# A helical minibinder against a YolD-like protein

The target was a YolD-like family protein from Lachnospiraceae, and the sequence used may represent just one of its domains. The site combined a helical stretch, rich in exposed hydrophobic side chains, with a neighbouring patch of strands and loops.

Target sequence: MASADDAAQFMPFAALKGFEEALRAKERIIVDKVELSEDALDYLDYQLSIIKVGDMVEAIYYDDDAYVKISGLVSRINTKAKYITIVKTDVSFDDIRELRF

Starting binder, 91 residues: SEAEEMRRALYAYFSPGEAEELARELDARFPNFDRIMEKLGRGGKPTEAEVDEQVGARDWFMREFWRFNPDAKDASQHEILKALVGLTLVQ

In the starting model, binder helix 1 lay against target P12, F13 and L16, while helices 3, 4 and 5 surrounded target F19. Binder D52 and R58 formed salt bridges with target K26 and E27, respectively, and binder H78 hydrogen-bonded to target E20. Binder W66 reached target M56 and L73 on the strands.

All structures were predicted, and each outcome came from comparing computed interfaces, with nothing measured experimentally. At every step, replacements were made in the working design, meaning the most favored sequence up to that point, and they were carried forward only where stated.

## The helical face around target F13 and F19

Step 1 combined M6F, N32T and M37Q, and predicted binding was much weaker. Binder M6 had rested on target P12, F13 and L16, and M37 on target A15 and F19, while N32 had no consistent partner. The variant could not be placed reliably, so its contacts were unknown. A polar glutamine may have suited the hydrophobic surroundings of position 37 poorly, but its effect was not isolated.

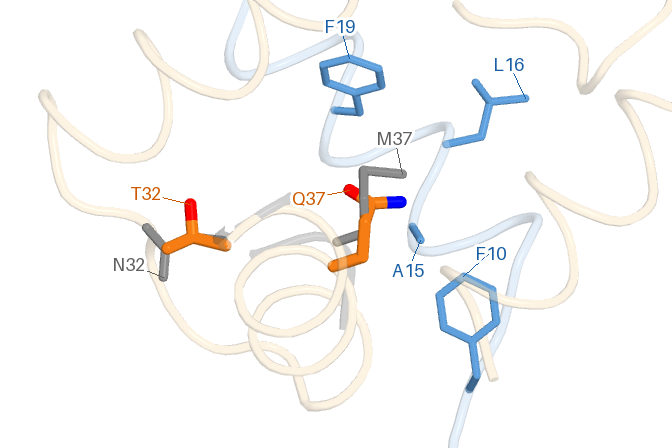
M37Q and N32T are overlaid on the earlier pose near target F10, A15, L16 and F19, with old side chains gray, new ones orange and target residues blue. Here and below, any dashes link polar atoms that lie close in one sampled model; the text goes by what most predictions agree on, which may be fewer bonds.

In step 2, E5I and K73W were strongly disfavored by the calculation. Binder E5 had leaned on target F13, and K73 had only grazed target V53, S75 and V87. No dependable complex emerged. Both replacements exchanged a flexible, charged side chain for a hydrophobic one, but the modest contacts at stake did not explain so large a loss.

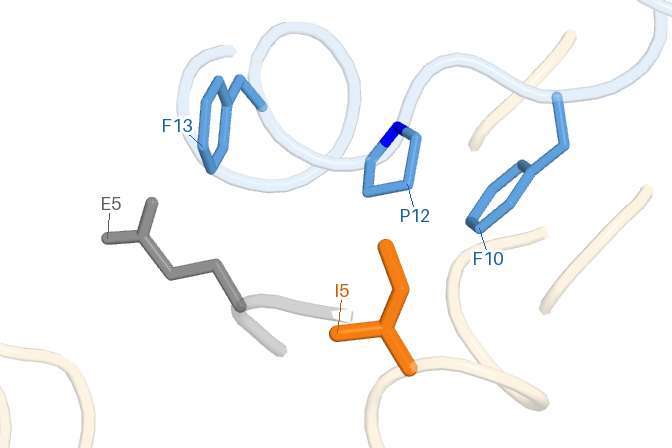
E5I is superimposed on the earlier pose beside target F10, P12 and F13.

Q54I and K82W, in step 3, left predicted binding about the same. Binder I54 touched target F19 as the glutamine had, and W82 kept the lysine's contact with target L16 while extending to target F13. Binder R58 also reached target F19. The site accommodated the extra hydrophobic surface without evident benefit, and the working design stayed as it was.

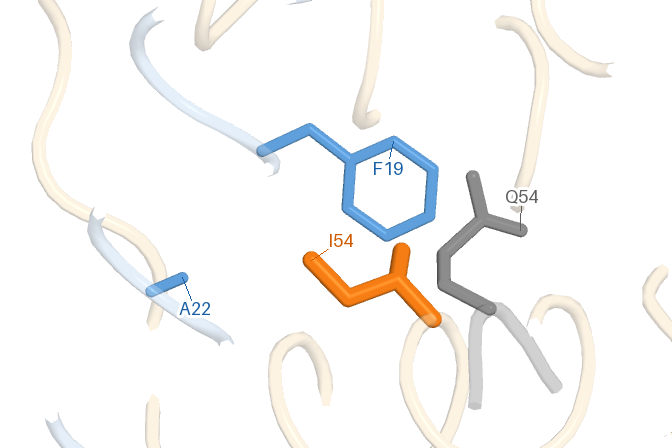
Q54I is shown with target F19 and A22.

Step 4 paired E2A with R58I and was predicted to impair binding severely. Binder E2 had covered target P12 and F13 and hydrogen-bonded to the F13 backbone, while R58 had lain along target L23 and paired with target E27. The variant's placement was uncertain, but neither new side chain could supply those polar bonds, so either loss might have mattered.

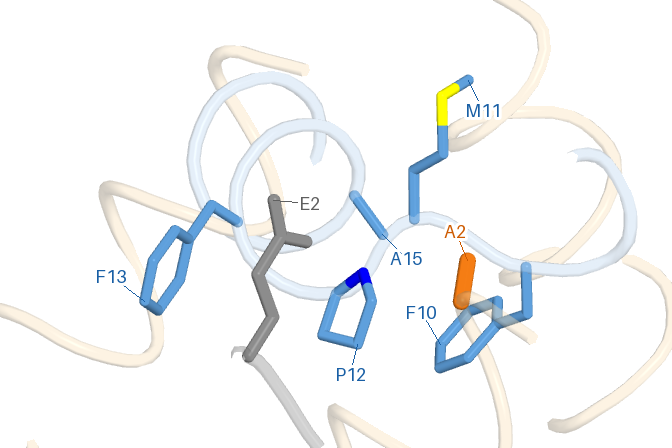
E2A is overlaid on the earlier pose near target M11, P12 and F13.

With M37I, L40N and R63F in step 5, predicted binding was weaker. Binder M37 had contacted target A15 and F19, L40 had covered target G18 and F19, and R63 had made no lasting contact. The model did not settle on a trustworthy arrangement. One plausible cost was putting a polar asparagine into the hydrophobic wall around target F19.

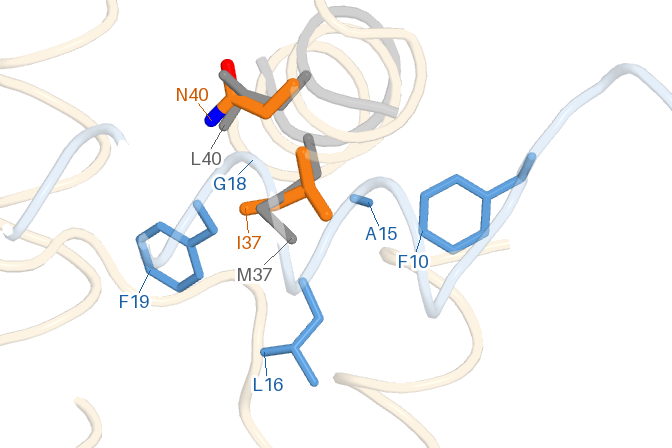
L40N and M37I are laid onto the earlier pose around target A15, G18 and F19.

The calculation disfavored E2F and V51Y in step 6. These put aromatic rings where binder E2 had met target P12 and F13 and where V51 had met target K26. Phenylalanine could not reproduce the glutamate's hydrogen bond, and tyrosine may have crowded the neighbouring salt bridge, although there was no reliable pose in which to check this.

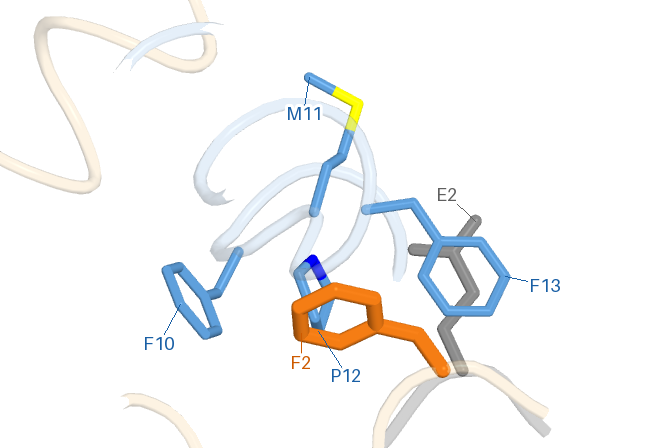
E2F is superimposed on the earlier pose beside target F10, M11, P12 and F13.

## Helix 3 and the contacts around the target's strands

Step 7 introduced M37L and W66F, with little change in predicted binding. Binder L37 retained target A15 and F19 and added target F10, and L40 gained target A22. The smaller F66, however, lost the tryptophan's hold on target M56 and L73. Gains on the helical face may have offset that loss, or both may have been minor. Neither replacement was kept.

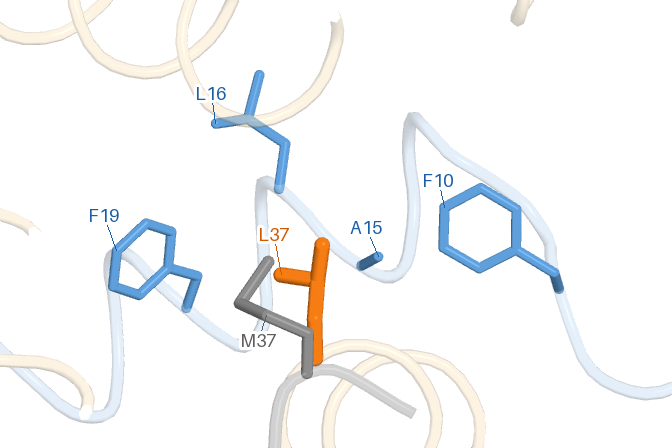
M37L is shown among target F10, A15, L16 and F19.

E38D, K73R and H78R were predicted to impair binding in step 8. Binder E38 had touched target F10, K73 had skimmed the strand region, and H78 had sat against target L16 while hydrogen-bonding to target E20. The new contacts could not be assigned with confidence. Arginine might seem a natural partner for that glutamate, but its length may have fitted less well than the compact histidine ring. Shortening binder E38 was another possible cost.

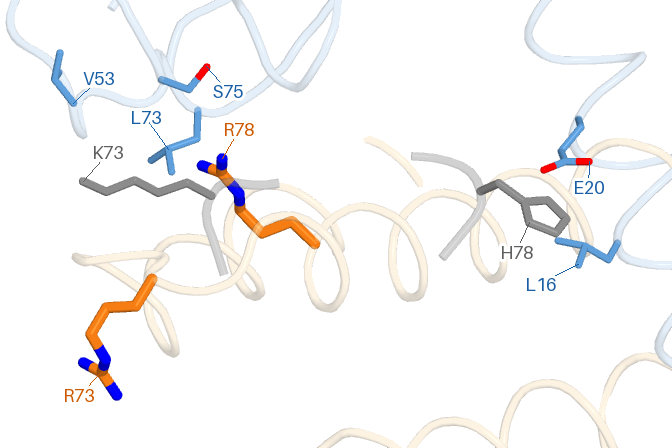
H78R and K73R are overlaid on the earlier pose with target L16, E20, V53, L73 and S75.

In step 9, G41M and D74E made no appreciable difference to predicted binding. Where binder G41 had scarcely reached the target, methionine spread across target F10, M11, A14 and A15, and binder L40 picked up target A22. Meanwhile, the backbone hydrogen bond between binder D74 and target K88 disappeared. The effects may have cancelled, and the pair was set aside.

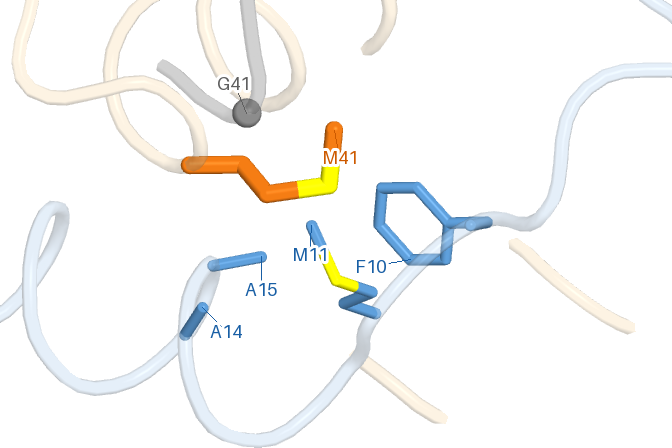
G41M is shown beside target F10, M11, A14 and A15.

Step 10 brought Q54M and A75V, and predicted binding was stronger. Binder M54 lay against target F19, as the glutamine had, and L40 gained target A15. Binder A75 had brushed target V87, whereas valine had no regular partner. A flexible, nonpolar methionine plausibly suited the aromatic ring better than an amide did, although an indirect effect of valine on the loop was also possible. Both replacements entered the working design.

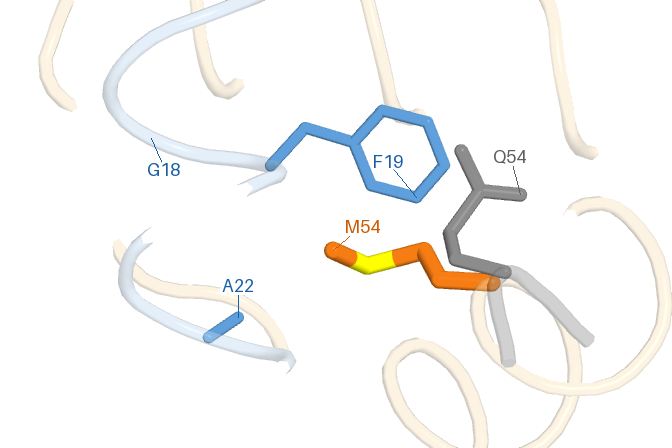
Q54M is shown with target G18, F19 and A22.

## The patch from target F10 to L16

S1K and E38T, tried in step 11, were disfavored by the calculation. Binder position 1 had no stable target contact as either serine or lysine. Binder E38 had rested against target F10, which the shorter threonine hardly reached. Together with E38D in step 8, this hinted that side-chain length mattered here, though neither replacement was tested alone.

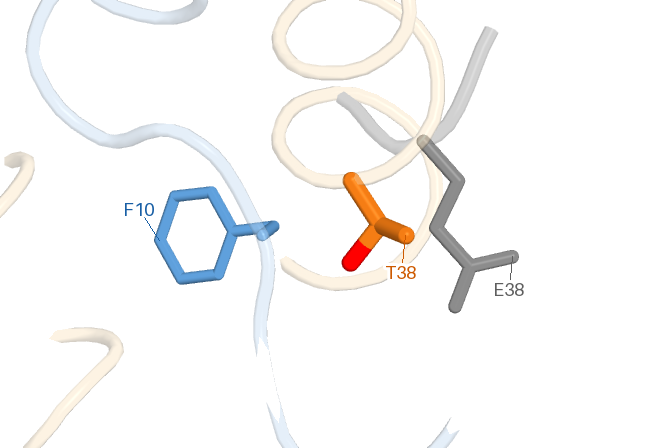
E38T is shown next to target F10.

Predicted binding was essentially unchanged by E2Q and E5R in step 12. Binder Q2 preserved the contacts with target P12 and F13, including the hydrogen bond to the backbone, and R5 still leaned on target F13. Elsewhere, binder M37 lost touch with target F10. Position 2 thus seemed to depend on reach and hydrogen bonding more than on negative charge. The working design retained both glutamates.

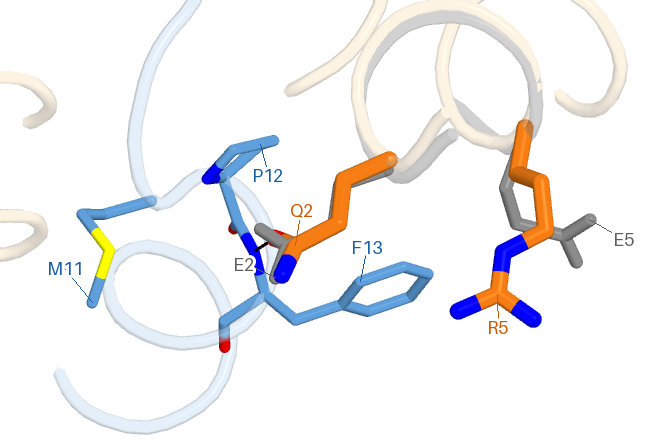
E2Q and E5R are shown near target M11, P12 and F13, with the old binder laid onto the new pose.

Step 13 combined E5F with V85T, and predicted binding fell sharply. Binder E5 had contacted target F13, and V85 had nestled against target P12 and L16. No convincing pose was found. Threonine is close to valine in shape, but its hydroxyl may have been costly to bury there. Equally, both variants with a hydrophobic residue at binder position 5 had fared badly, so the cause remained open.

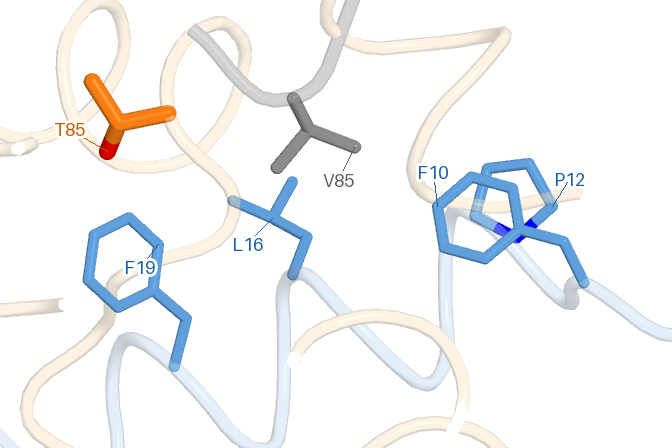
V85T is overlaid on the earlier pose among target F10, P12, L16 and F19.

M6F, A23R and K73V were predicted to improve binding in step 14, and all three were carried forward. Binder F6 covered target P12, F13 and L16 as methionine had, and position 23 still had no consistent contact. Unlike the lysine, binder V73 settled on target L73 and S75, and W66 gained contacts with target M56, G72 and L73. Binder M37 and L89 both let go of target F10.

A compact valine may have helped the loop sit against the strands, and an aromatic ring may have suited the target's proline and phenylalanine. Since M6F had also appeared in step 1, the loss there probably arose from its companions or the different background.

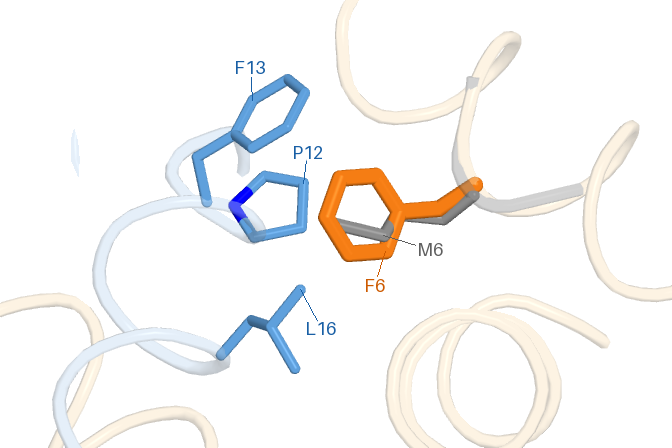
M6F is shown against target P12, F13 and L16, with the old binder laid onto the new pose.

## Helices 4 and 5 and their connecting loop

The calculation strongly disfavored R58I, V75M and H78N in step 15. Binder R58 had contacted target L23 and formed the salt bridge to target E27, H78 had engaged target L16 and E20, and V75 had only skirted target V87 and K88. The resulting pose was unreliable. R58I had now featured in two large losses, which suggested a need for the arginine's length and charge without separating it from the other replacements.

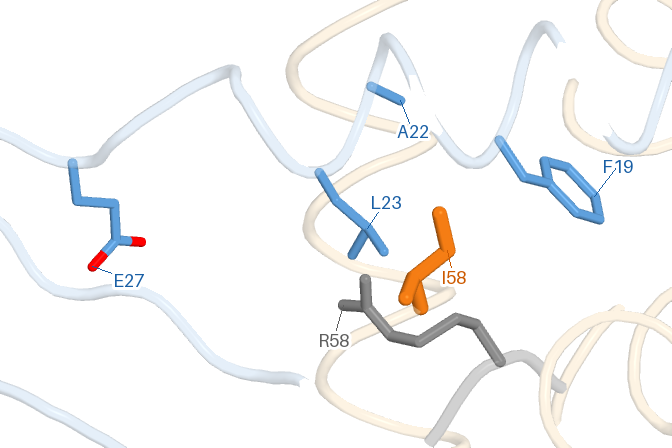
R58I is shown with target F19, A22, L23 and E27.

Step 16 made W66V and A72Y, giving far weaker predicted binding. Binder W66 had spanned target M56, G72, L73 and V87, while A72 had only just reached target L73. The variant could not be positioned with confidence. Valine was probably too small to cover the same surface, and tyrosine may have been too bulky for the loop.

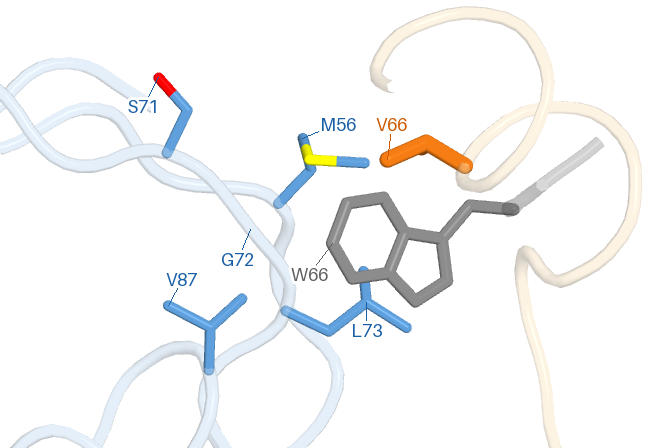
W66V is superimposed on the earlier pose near target M56, G72, L73 and V87.

In step 17, E2S, V55R and V75A were predicted to impair binding greatly. Binder E2 had bonded to the backbone of target F13, V55 had touched target L23, and V75 had been marginal to the interface. With no credible pose, I could only infer that serine was too short to make the bond, or that arginine was too large and polar beside the target leucine.

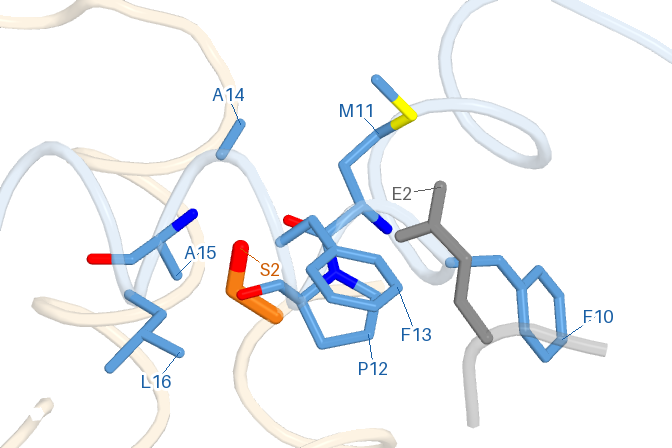
E2S is laid onto the earlier pose beside target residues F10 through L16.

W66Y and L84F were favored by the calculation in step 18, and both joined the working design. Binder Y66 kept target M56, G72 and L73 but no longer reached target V87, and F84 took over the leucine's contact with target F19. Binder E79 lost a salt bridge to target K88, and L89 lost target P12. The contacts alone did not explain the gain, though a closer fit between binder F84 and the target's aromatic ring was one possibility.

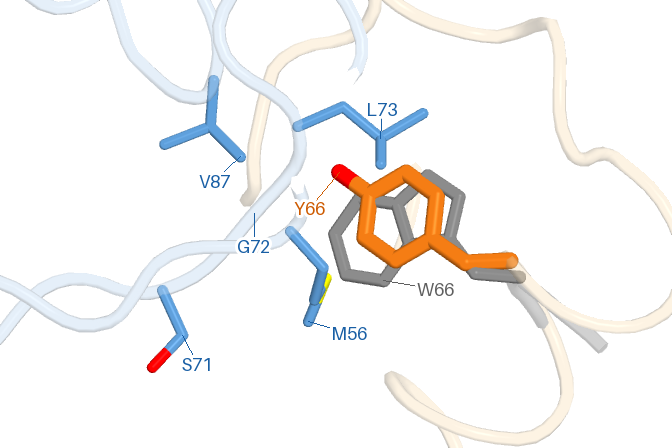
W66Y is shown with target M56, S71, G72, L73 and V87.

Step 19 paired P16E with M54Q, and predicted binding was much weaker. Binder M54 had by then been touching both target F19 and A22, and glutamine kept only F19. New contacts from binder M37 to target A15 and from binder E38 to target F10 did not compensate. This agreed with the preference for methionine inferred in step 10. However, although binder position 16 had no steady partner in either form, removing its proline could have altered helix 2.

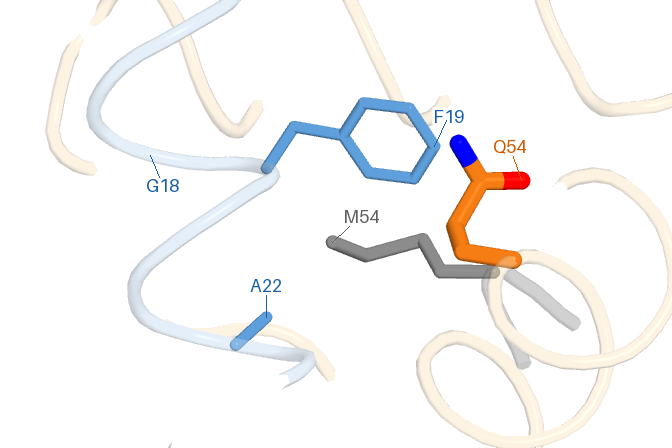
M54Q is shown beside target G18, F19 and A22.

## The interface as a whole

The best design was the one from step 18, carrying M6F, A23R, Q54M, W66Y, K73V, A75V and L84F. Its predicted binding was far stronger than that of the starting binder, and its interface was modelled with confidence.

Final binder: SEAEEFRRALYAYFSPGEAEELRRELDARFPNFDRIMEKLGRGGKPTEAEVDEMVGARDWFMREFYRFNPDAVDVSQHEILKAFVGLTLVQ

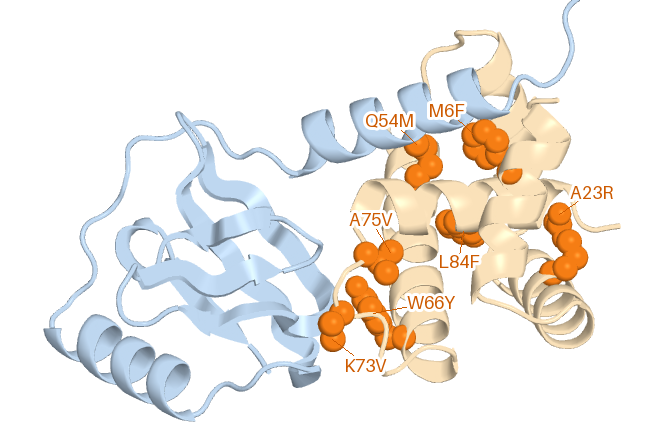
The final complex is shown with the target pale blue, the binder pale orange and the side chains that differ from the start as orange spheres.

The predictions favored a hydrophobic enclosure for target F19, built from binder F33, M37, L40, M54, L81 and F84, with binder F6 and V85 covering target P12 and L16 alongside it. On the strands, they favored an aromatic side chain at binder position 66 and a compact hydrophobic one at 73, both against target L73. Because replacements always came in groups, these preferences for individual positions remained inferences.

Around that core, the favored designs kept their polar partners: binder D52 and R58 opposite target K26 and E27, and binder H78 beside target E20. Glutamate or glutamine at binder position 2 reached the backbone of target F13, and a long side chain of either charge served at position 5.

The changes to avoid, by these predictions, were polar residues at binder positions 37, 40, 54, 55 or 85, hydrophobic ones at 2, 5 or 58, markedly shorter ones at 2 or 66, and replacement of E38 or H78. Extra bulk at binder positions 41 and 82 came with no net gain, so the calculation appeared to reward a closely fitted hydrophobic core with an intact polar rim more than added contact alone.